# Substitutions in a minibinder against a tail fiber protein

The binder covers a surface of the tail fiber protein built mostly from loops, with contributions from strands and a helix. Aromatic and aliphatic side chains, including a tryptophan, lie among charged and polar ones.

Target sequence: MPNFAEGTIKLRGRAENIKSALKYMFGAVENITIEEDTDGEIITFTTTDSYFYINGTKRAFINGKSFEINLDDDFLIIELNNFMQAWRAIPENYIEISEKFNVDIKIFTFEQGLEFTQEIEISKGKILKDITLKYDNYRWEVAFSNLGG

Starting design, a helical minibinder of 92 residues: SNRAALERLDDSQDLAFEAFEAAVQGDEAAFNRLLERVENPEARELARQYYRAYRQAVAERGVVSREELRELKIRFIRDFAPLEVEFRRQLQ

This is the structural model for those sequences.
């Protein structure tokens, strides 16, 4: 069983493009329901499993049974918590998503077993950041305080 | 299929890392047994590469500290990414 890198994935761009990217990322399997309200501003993803596999990756997912995205602006940033990937996040897996849907992607994780963080930024299909830092395990809290876990 | 080949690469990476962990704990027999189960030859070579780096460090300094070993492990799993990228290119 691999160690898991855990954290957040963010998408930034036009609301229409973010919606298309999310449907590509999470719409590939039958056990996922995608519901939009009448105005098309709120999109809810629901799974019968306990996680959402991310299409275009092999071992990355969003942990949880549902999440809701509010597309209340023409250009915005959305955030998905409980991002997990086996061993480490792999920025190359997100190049195609960024390019195909014209969205920017930011991933920030920590991996507790080997005690390191990753900061990844992708824009226009190019990796702009891929930074790995070690952290001191004698700190009162981890370097990435919003992991919730 | 390409999906099945990628799953075998994932299994190979996990086993290769497990083999390295056994070797650095002094169990070279487990290292050899686990490597026999690694189907991807580049993942096998990655494990051998990192075990050689470990052994060289021990030979030069007498011991590998906990922090040095952690750095080797972080680099080992970092190298899964380019291996996967190249493997996908070869399947196309």
């Amino acid at each position: 069983m691999p160690n898991f890198a855990e954290g957040t994935i963010k998408l930034r761009g036009r609301a229409e493009n973010i919606k298309s990217a999310l449907k590509y990322m999470f719409g590939a399997v039958e056990n996922i329901t995608i519901e939009e309200d009448t105005d098309g501003e709120i999109i809810t993803f629901t799974t019968t499993d306990s996680y959402f596999y991310i299409n275009g990756t092999k071992r990355a997912f969003i942990n949880g049974k549902s999440f809701e995205i509010n597309l209340d602006d023409d250009f915005l940033i959305i955030e998905l918590n409980n991002f997990m990937q086996a061993w480490r996040a792999i920025p190359e897996n997100y190049i195609e998503i960024s390019e195909k849907f014209n969205v920017d992607i930011k991933i920030f994780t920590f991996e507790q077993g080997l005690e390191f963080t990753q900061e990844i930024e992708i824009s226009k299909g190019k990796i702009l950041k891929d930074i790995t830092l070690k952290y001191d395990n004698y700190r009162w809290e981890v370097a990435f305080s919003n992991l919730g876990g | 299929s390409n999906r099945a080949a990628l799953e075998r690469l994932d299994d190979s990476q996990d086993l290769a890392f497990e083999a390295f962990e056994a070797a650095v704990q002094g169990d070279e027999a487990a290292f050899n047994r686990l490597l026999e189960r690694v189907e991807n030859p580049e993942a096998r070579e990655l494990a051998r590469q990192y075990y050689r780096a470990y052994r060289q460090a021990v030979a030069e300094r007498g011991v590998v500290s906990r922090e040095e070993l952690r750095e080797l492990k972080i680099r080992f799993i970092r190298d899964f990414a380019p291996l996967e990228v190249e493997f996908r290119r070869q399947l196309q």

Binder helix 1 meets target R59 and W87, while helix 4 runs from target L114, F116 and K134 past W87 to I90 and E92. Every structure and binding effect here is computed, not measured. Each variant is built on the template, meaning the best design so far.

## 1. A23V and K73M

With A23V and K73M, the binder likely ranks far below the template. Binder K73 in helix 4 rests against target L114, while A23 in helix 1 has no steady contact. The variant cannot be placed confidently on the target. Methionine could plausibly pack against leucine too, so the contacts do not explain the loss.

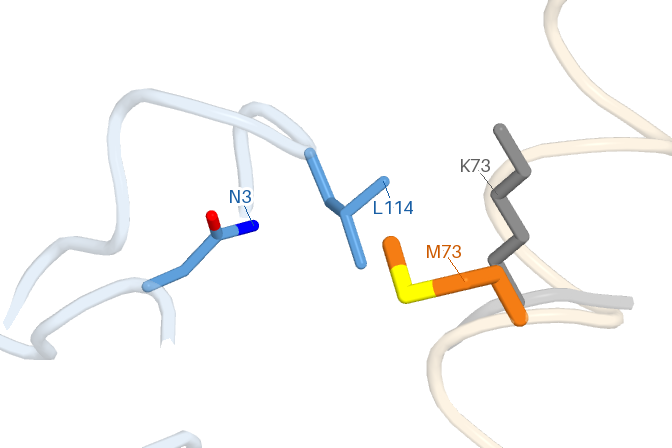
K73M overlaid on the template pose, with the old side chain gray, the new one orange, and target N3 and L114 blue. Only one of the repeated predictions is pictured each time, with dashes for its possible hydrogen bonds; the description keeps to bonds found in a majority of the models.

## 2. D14Q and A81L

Introducing D14Q and A81L is predicted to lower binding sharply. Binder D14 forms a salt bridge with target R59 and a hydrogen bond to W87, and binder A81 sits against target I90. No reliable pose emerges. Neutral glutamine cannot keep the salt bridge and leucine may crowd I90, so either could be responsible.

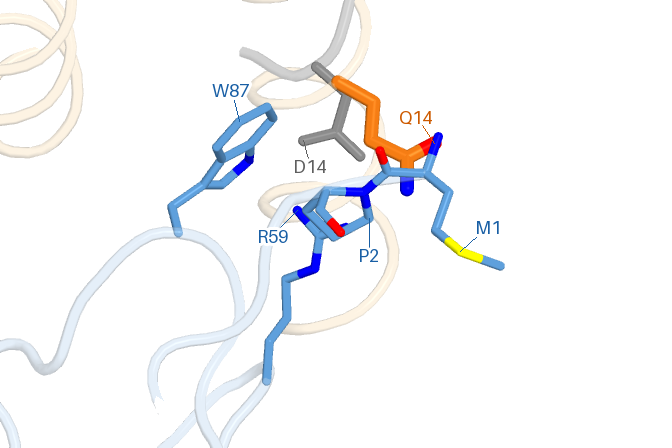
D14Q overlaid on the template pose, near target P2, R59 and W87.

## 3. R3S, D10Q, I74A and R78Q

Per the model, R3S, D10Q, I74A and R78Q together probably boost affinity. Binder S3 grazes target G56, while Q10 and Q78 retain the packing on target R59 and R88, respectively. Binder I74 covers target L114, F116 and K134, but A74 only brushes L114.

The pose shifts: binder I77 gains target L114, and binder R70 trades a hydrogen bond to the backbone of target E115 for a salt bridge with its side chain. R78Q may relieve repulsion from target R88, though no substitution is isolated. This variant becomes the template.

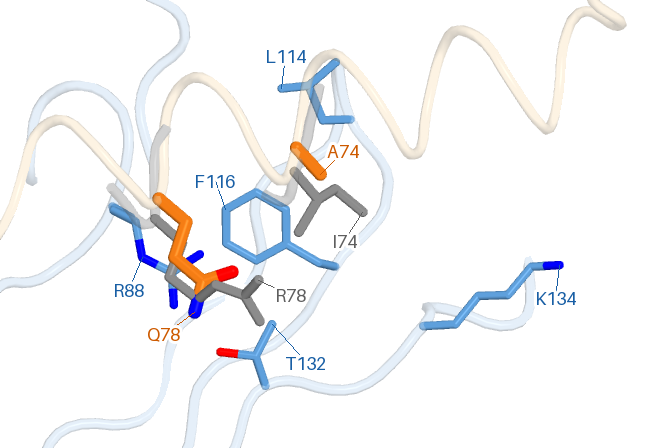
I74A and R78Q beside target R88, L114, F116 and K134.

## 4. Q10R and E84N

Relative to the template, Q10R and E84N greatly weaken the predicted association. Binder Q10 lies against target R59, and binder E84 in helix 4 touches target I90 and hydrogen-bonds to N93. The variant's placement is uncertain. Arginine may repel R59, and the shorter asparagine may not reach N93.

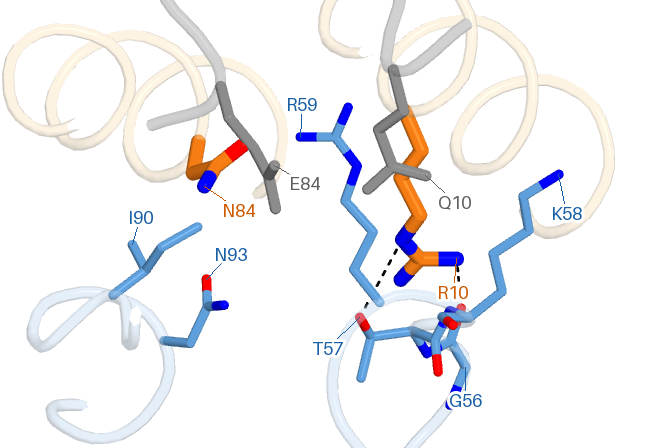
Q10R and E84N with target T57, R59, I90 and N93.

## 5. Q10F, F17H, F20L and E36A

Carrying Q10F, F17H, F20L and E36A, the binder is expected to bind much less readily. In a shifted pose, binder position 10 leaves target R59 for W87, R88 and I90. Binder H17 loses the phenylalanine's contact with target W87 and only skims N3 and L114. Binder positions 20 and 36 have no steady contact before or after.

Binder L6 and E7 gain contacts, but E67 loses its salt bridge to target K134, and R70 its packing on target L114 and E115. Relocating the aromatic ring along helix 1 may pull helix 4 out of register.

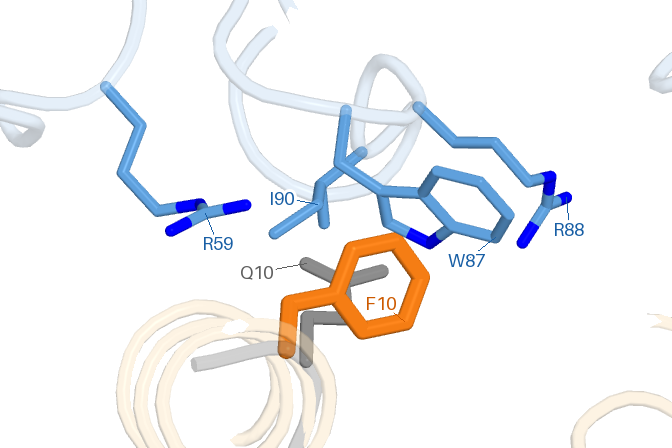
Q10F with the old binder overlaid on the new pose, near target R59, W87, R88 and I90.

## 6. R70G and E84Q

Of the template and the R70G, E84Q variant, the template is by far the better predicted binder. Binder R70 lies along target L114 and pairs with E115. Glycine has no side chain to do either and tends to destabilize helices, while E84Q removes a charge beside target N93. With no dependable pose, these remain possible causes.

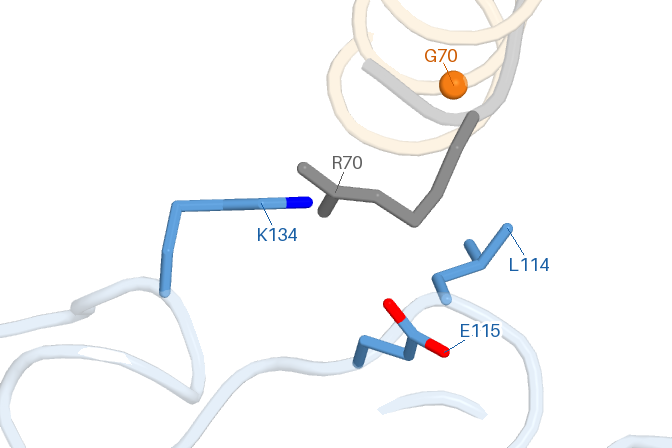
R70G beside target L114, E115 and K134.

## 7. F80L and R88K

With F80L and R88K, the binder likely ranks below the template. Binder F80 leans on target W87, a contact L80 does not hold. Binder R88 packs against target N93, which the lysine scarcely reaches, and binder I77 also loses target L114. Both smaller side chains appear to loosen the fit of helix 4.

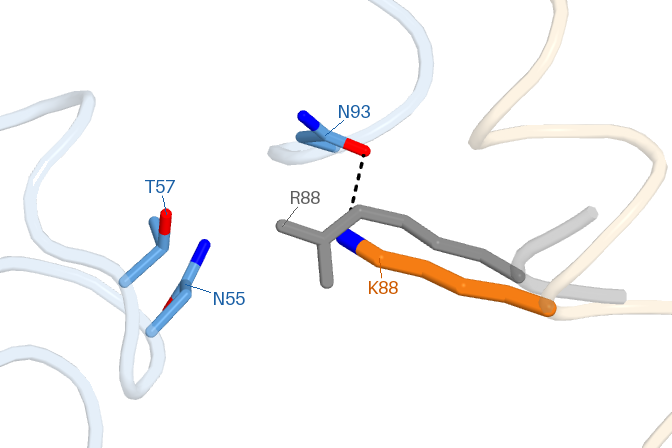
Binder R88K near target N55, T57 and N93.

## 8. S3R, Q10R, E18R and E84R

Introducing S3R, Q10R, E18R and E84R is expected to lower binding steeply. Binder S3 and E18 make little or no contact, whereas Q10 meets target R59 and E84 meets target I90 and N93. No convincing complex results. So much added positive charge may be unwelcome near target R59 and R88.

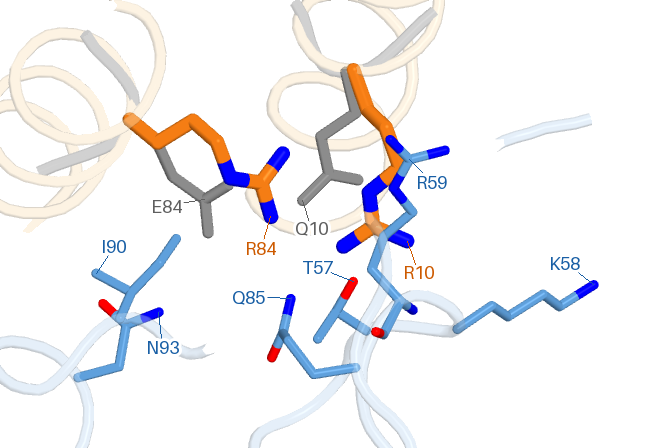
Q10R and E84R overlaid on the template pose, near target R59, I90 and N93.

## 9. K73M, A74Y, F87V and R88E

Per the model, K73M, A74Y, F87V and R88E probably cut affinity heavily. Binder K73 and A74 face target L114, binder R88 meets target N93, and binder F87 has no steady partner on the target. The pose is unresolved. Tyrosine may be too bulky at position 74, but K73M also appears in variant 1 and could contribute.

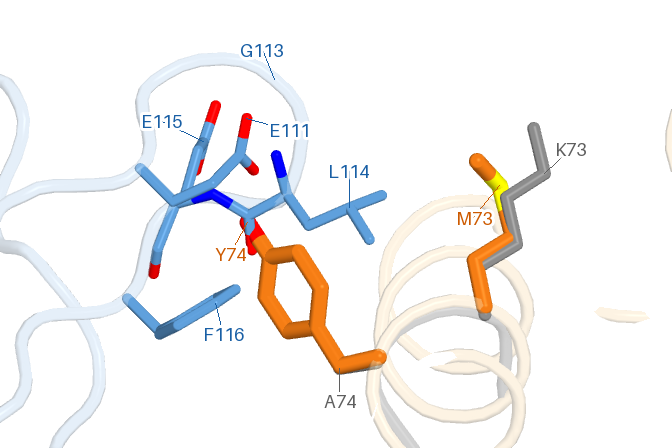
A74Y and K73M overlaid on the template pose, near target L114, E115 and F116.

## 10. E18D and E84L

Relative to the template, E18D and E84L markedly weaken the computed association, leaving no trustworthy pose. Leucine could still touch target I90 but cannot replace the hydrogen bond from binder E84 to target N93. Binder E18 has no steady contact, although aspartate there might destabilize helix 1.

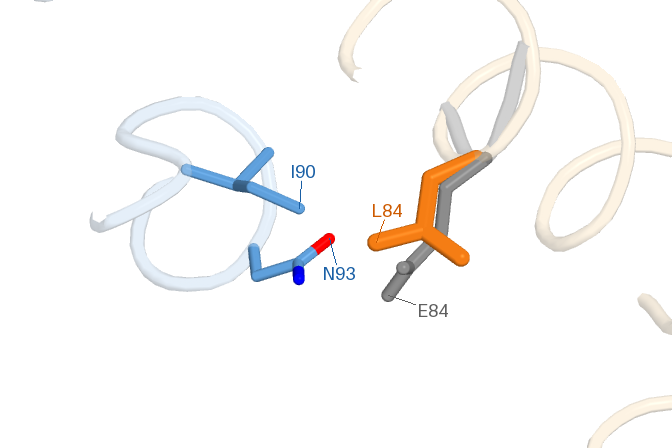
E84L overlaid on the template pose, beside target I90 and N93.

## 11. R70T and V85P

Given R70T and V85P, the binder is predicted to bind far less readily. Threonine cannot reproduce the salt bridge from binder R70 to target E115. Proline replaces a valine resting on target E92 and, lacking a backbone amide hydrogen, may distort helix 4. The variant has no clear placement.

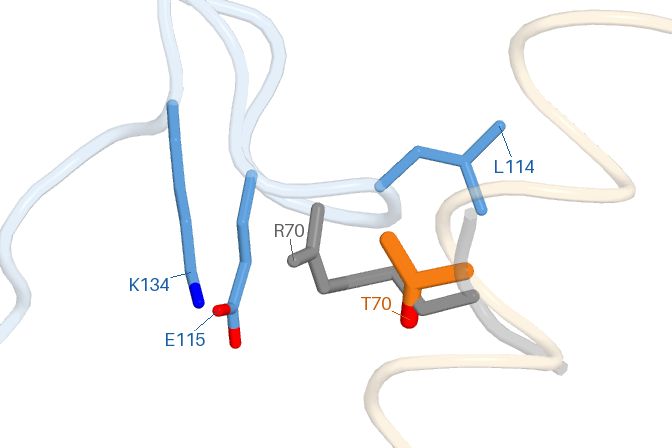
R70T overlaid on the template pose, near target L114, E115 and K134.

## 12. Q10M and A81H

Between the template and the Q10M, A81H variant, the prediction strongly favors the template. Methionine removes a polar amide beside target R59, and histidine puts a ring where a methyl group meets target I90. No pose is reliable, but crowding at binder position 81 would also fit variant 2.

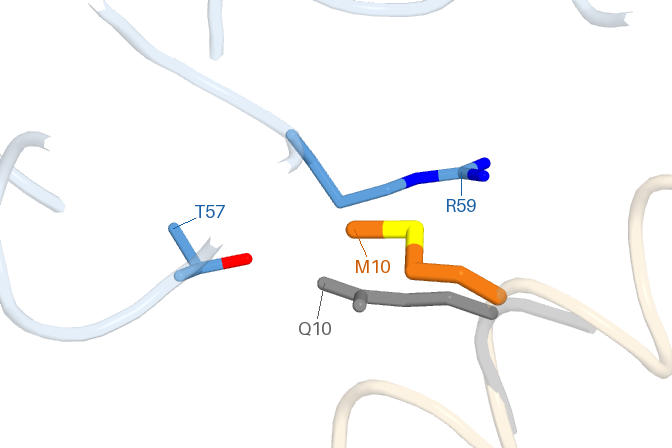
Q10M overlaid on the template pose, beside target T57 and R59.

## 13. R61Q and A74L

With R61Q and A74L, the binder likely ranks far above the template. Where binder A74 only brushes target L114, L74 packs against target F116 and K134. Binder position 61, in helix 3, has no steady contact either way. Binder D11 gains a salt bridge with target R59, and binder R70 and R88 gain hydrogen bonds to the backbones of target Y135 and N55, respectively.

Leucine plausibly fills a hydrophobic space, though R61Q may contribute. The original isoleucine reaches these residues too, so side-chain shape and the shifted pose may matter as much as size. This variant becomes the template.

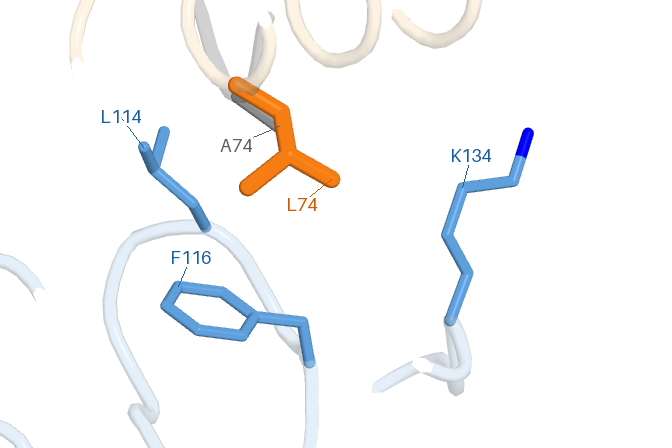
A74L with target L114, F116 and K134.

## 14. R70I, L74V, A81I and R88L

Introducing R70I, L74V, A81I and R88L is predicted to lower binding severely, with no settled pose. Replacing the two binder arginines removes polar links to target E115, Y135 and N55. Valine may fall short of target F116, and isoleucine at binder position 81 may crowd target I90.

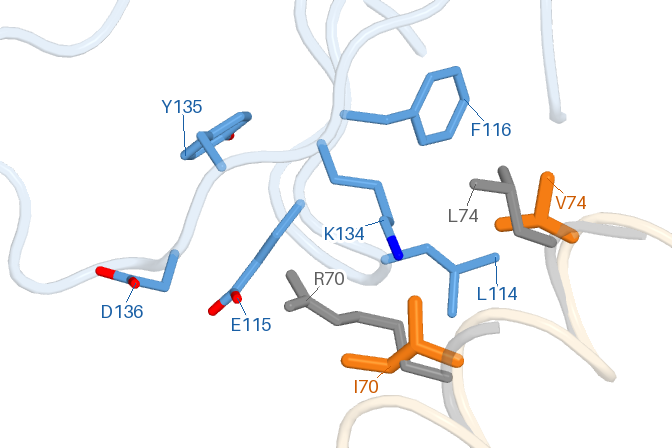
R70I and L74V overlaid on the template pose, near target L114, E115, F116, K134 and Y135.

## 15. D11Q, D14I, R70H and E84W

Per the model, D11Q, D14I, R70H and E84W probably reduce affinity drastically. They remove both binder aspartates that pair with target R59, the arginine that pairs with target E115, and the glutamate that bonds to target N93. The variant cannot be positioned with confidence, plausibly because both helices lose polar anchors.

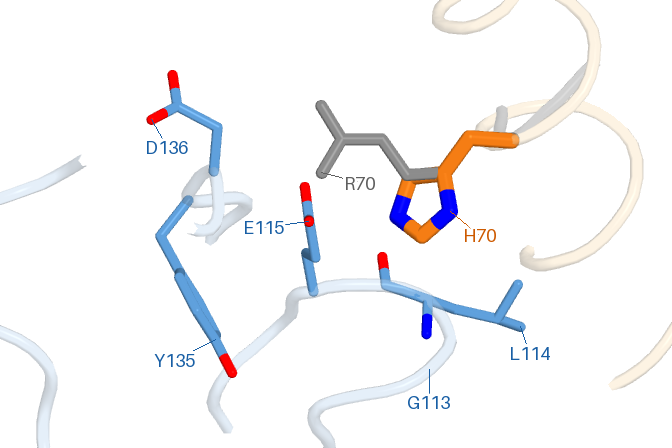
R70H overlaid on the template pose, near target L114, E115, Y135 and D136.

## The final design

Variant 13 is the best overall and is predicted to bind far better than the start, with a confidently modelled interface. It carries R3S, D10Q, R61Q, I74L and R78Q.

Final sequence: SNSAALERLQDSQDLAFEAFEAAVQGDEAAFNRLLERVENPEARELARQYYRAYRQAVAEQGVVSREELRELKLRFIQDFAPLEVEFRRQLQ

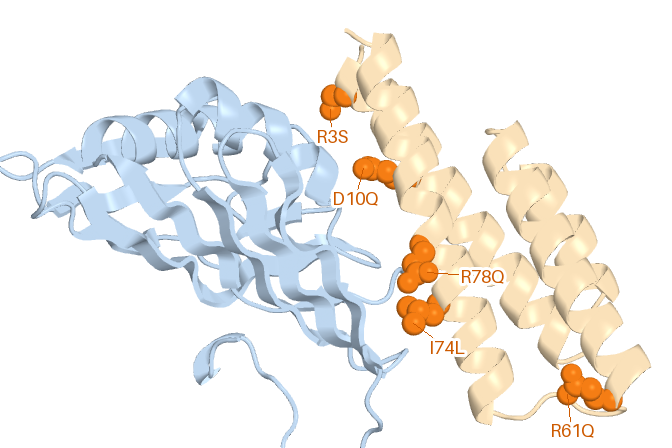
The final complex, with the target pale blue, the binder pale orange, and side chains that differ from the start as orange spheres.

## What this target wants

The predictions favor a hydrophobic center with polar anchors around it, although every variant combines substitutions, so individual preferences are inferred. In the center, binder F17 and F80 meet target W87, binder I77 spans target W87, L114 and F116, and binder L74 covers target F116 and K134. A small residue at binder position 81 appears to suit target I90.

On helix 1, the favored pattern is acidic D11 and D14 with neutral Q10, all facing target R59. On helix 4, it is E67 for target K134, R70 for target E115 and Y135, and binder E84 and R88 around target N93.

The predictions argue against adding positive charge near target R59, enlarging binder position 81, putting glycine or proline in helix 4, and exchanging the polar anchors for hydrophobic side chains.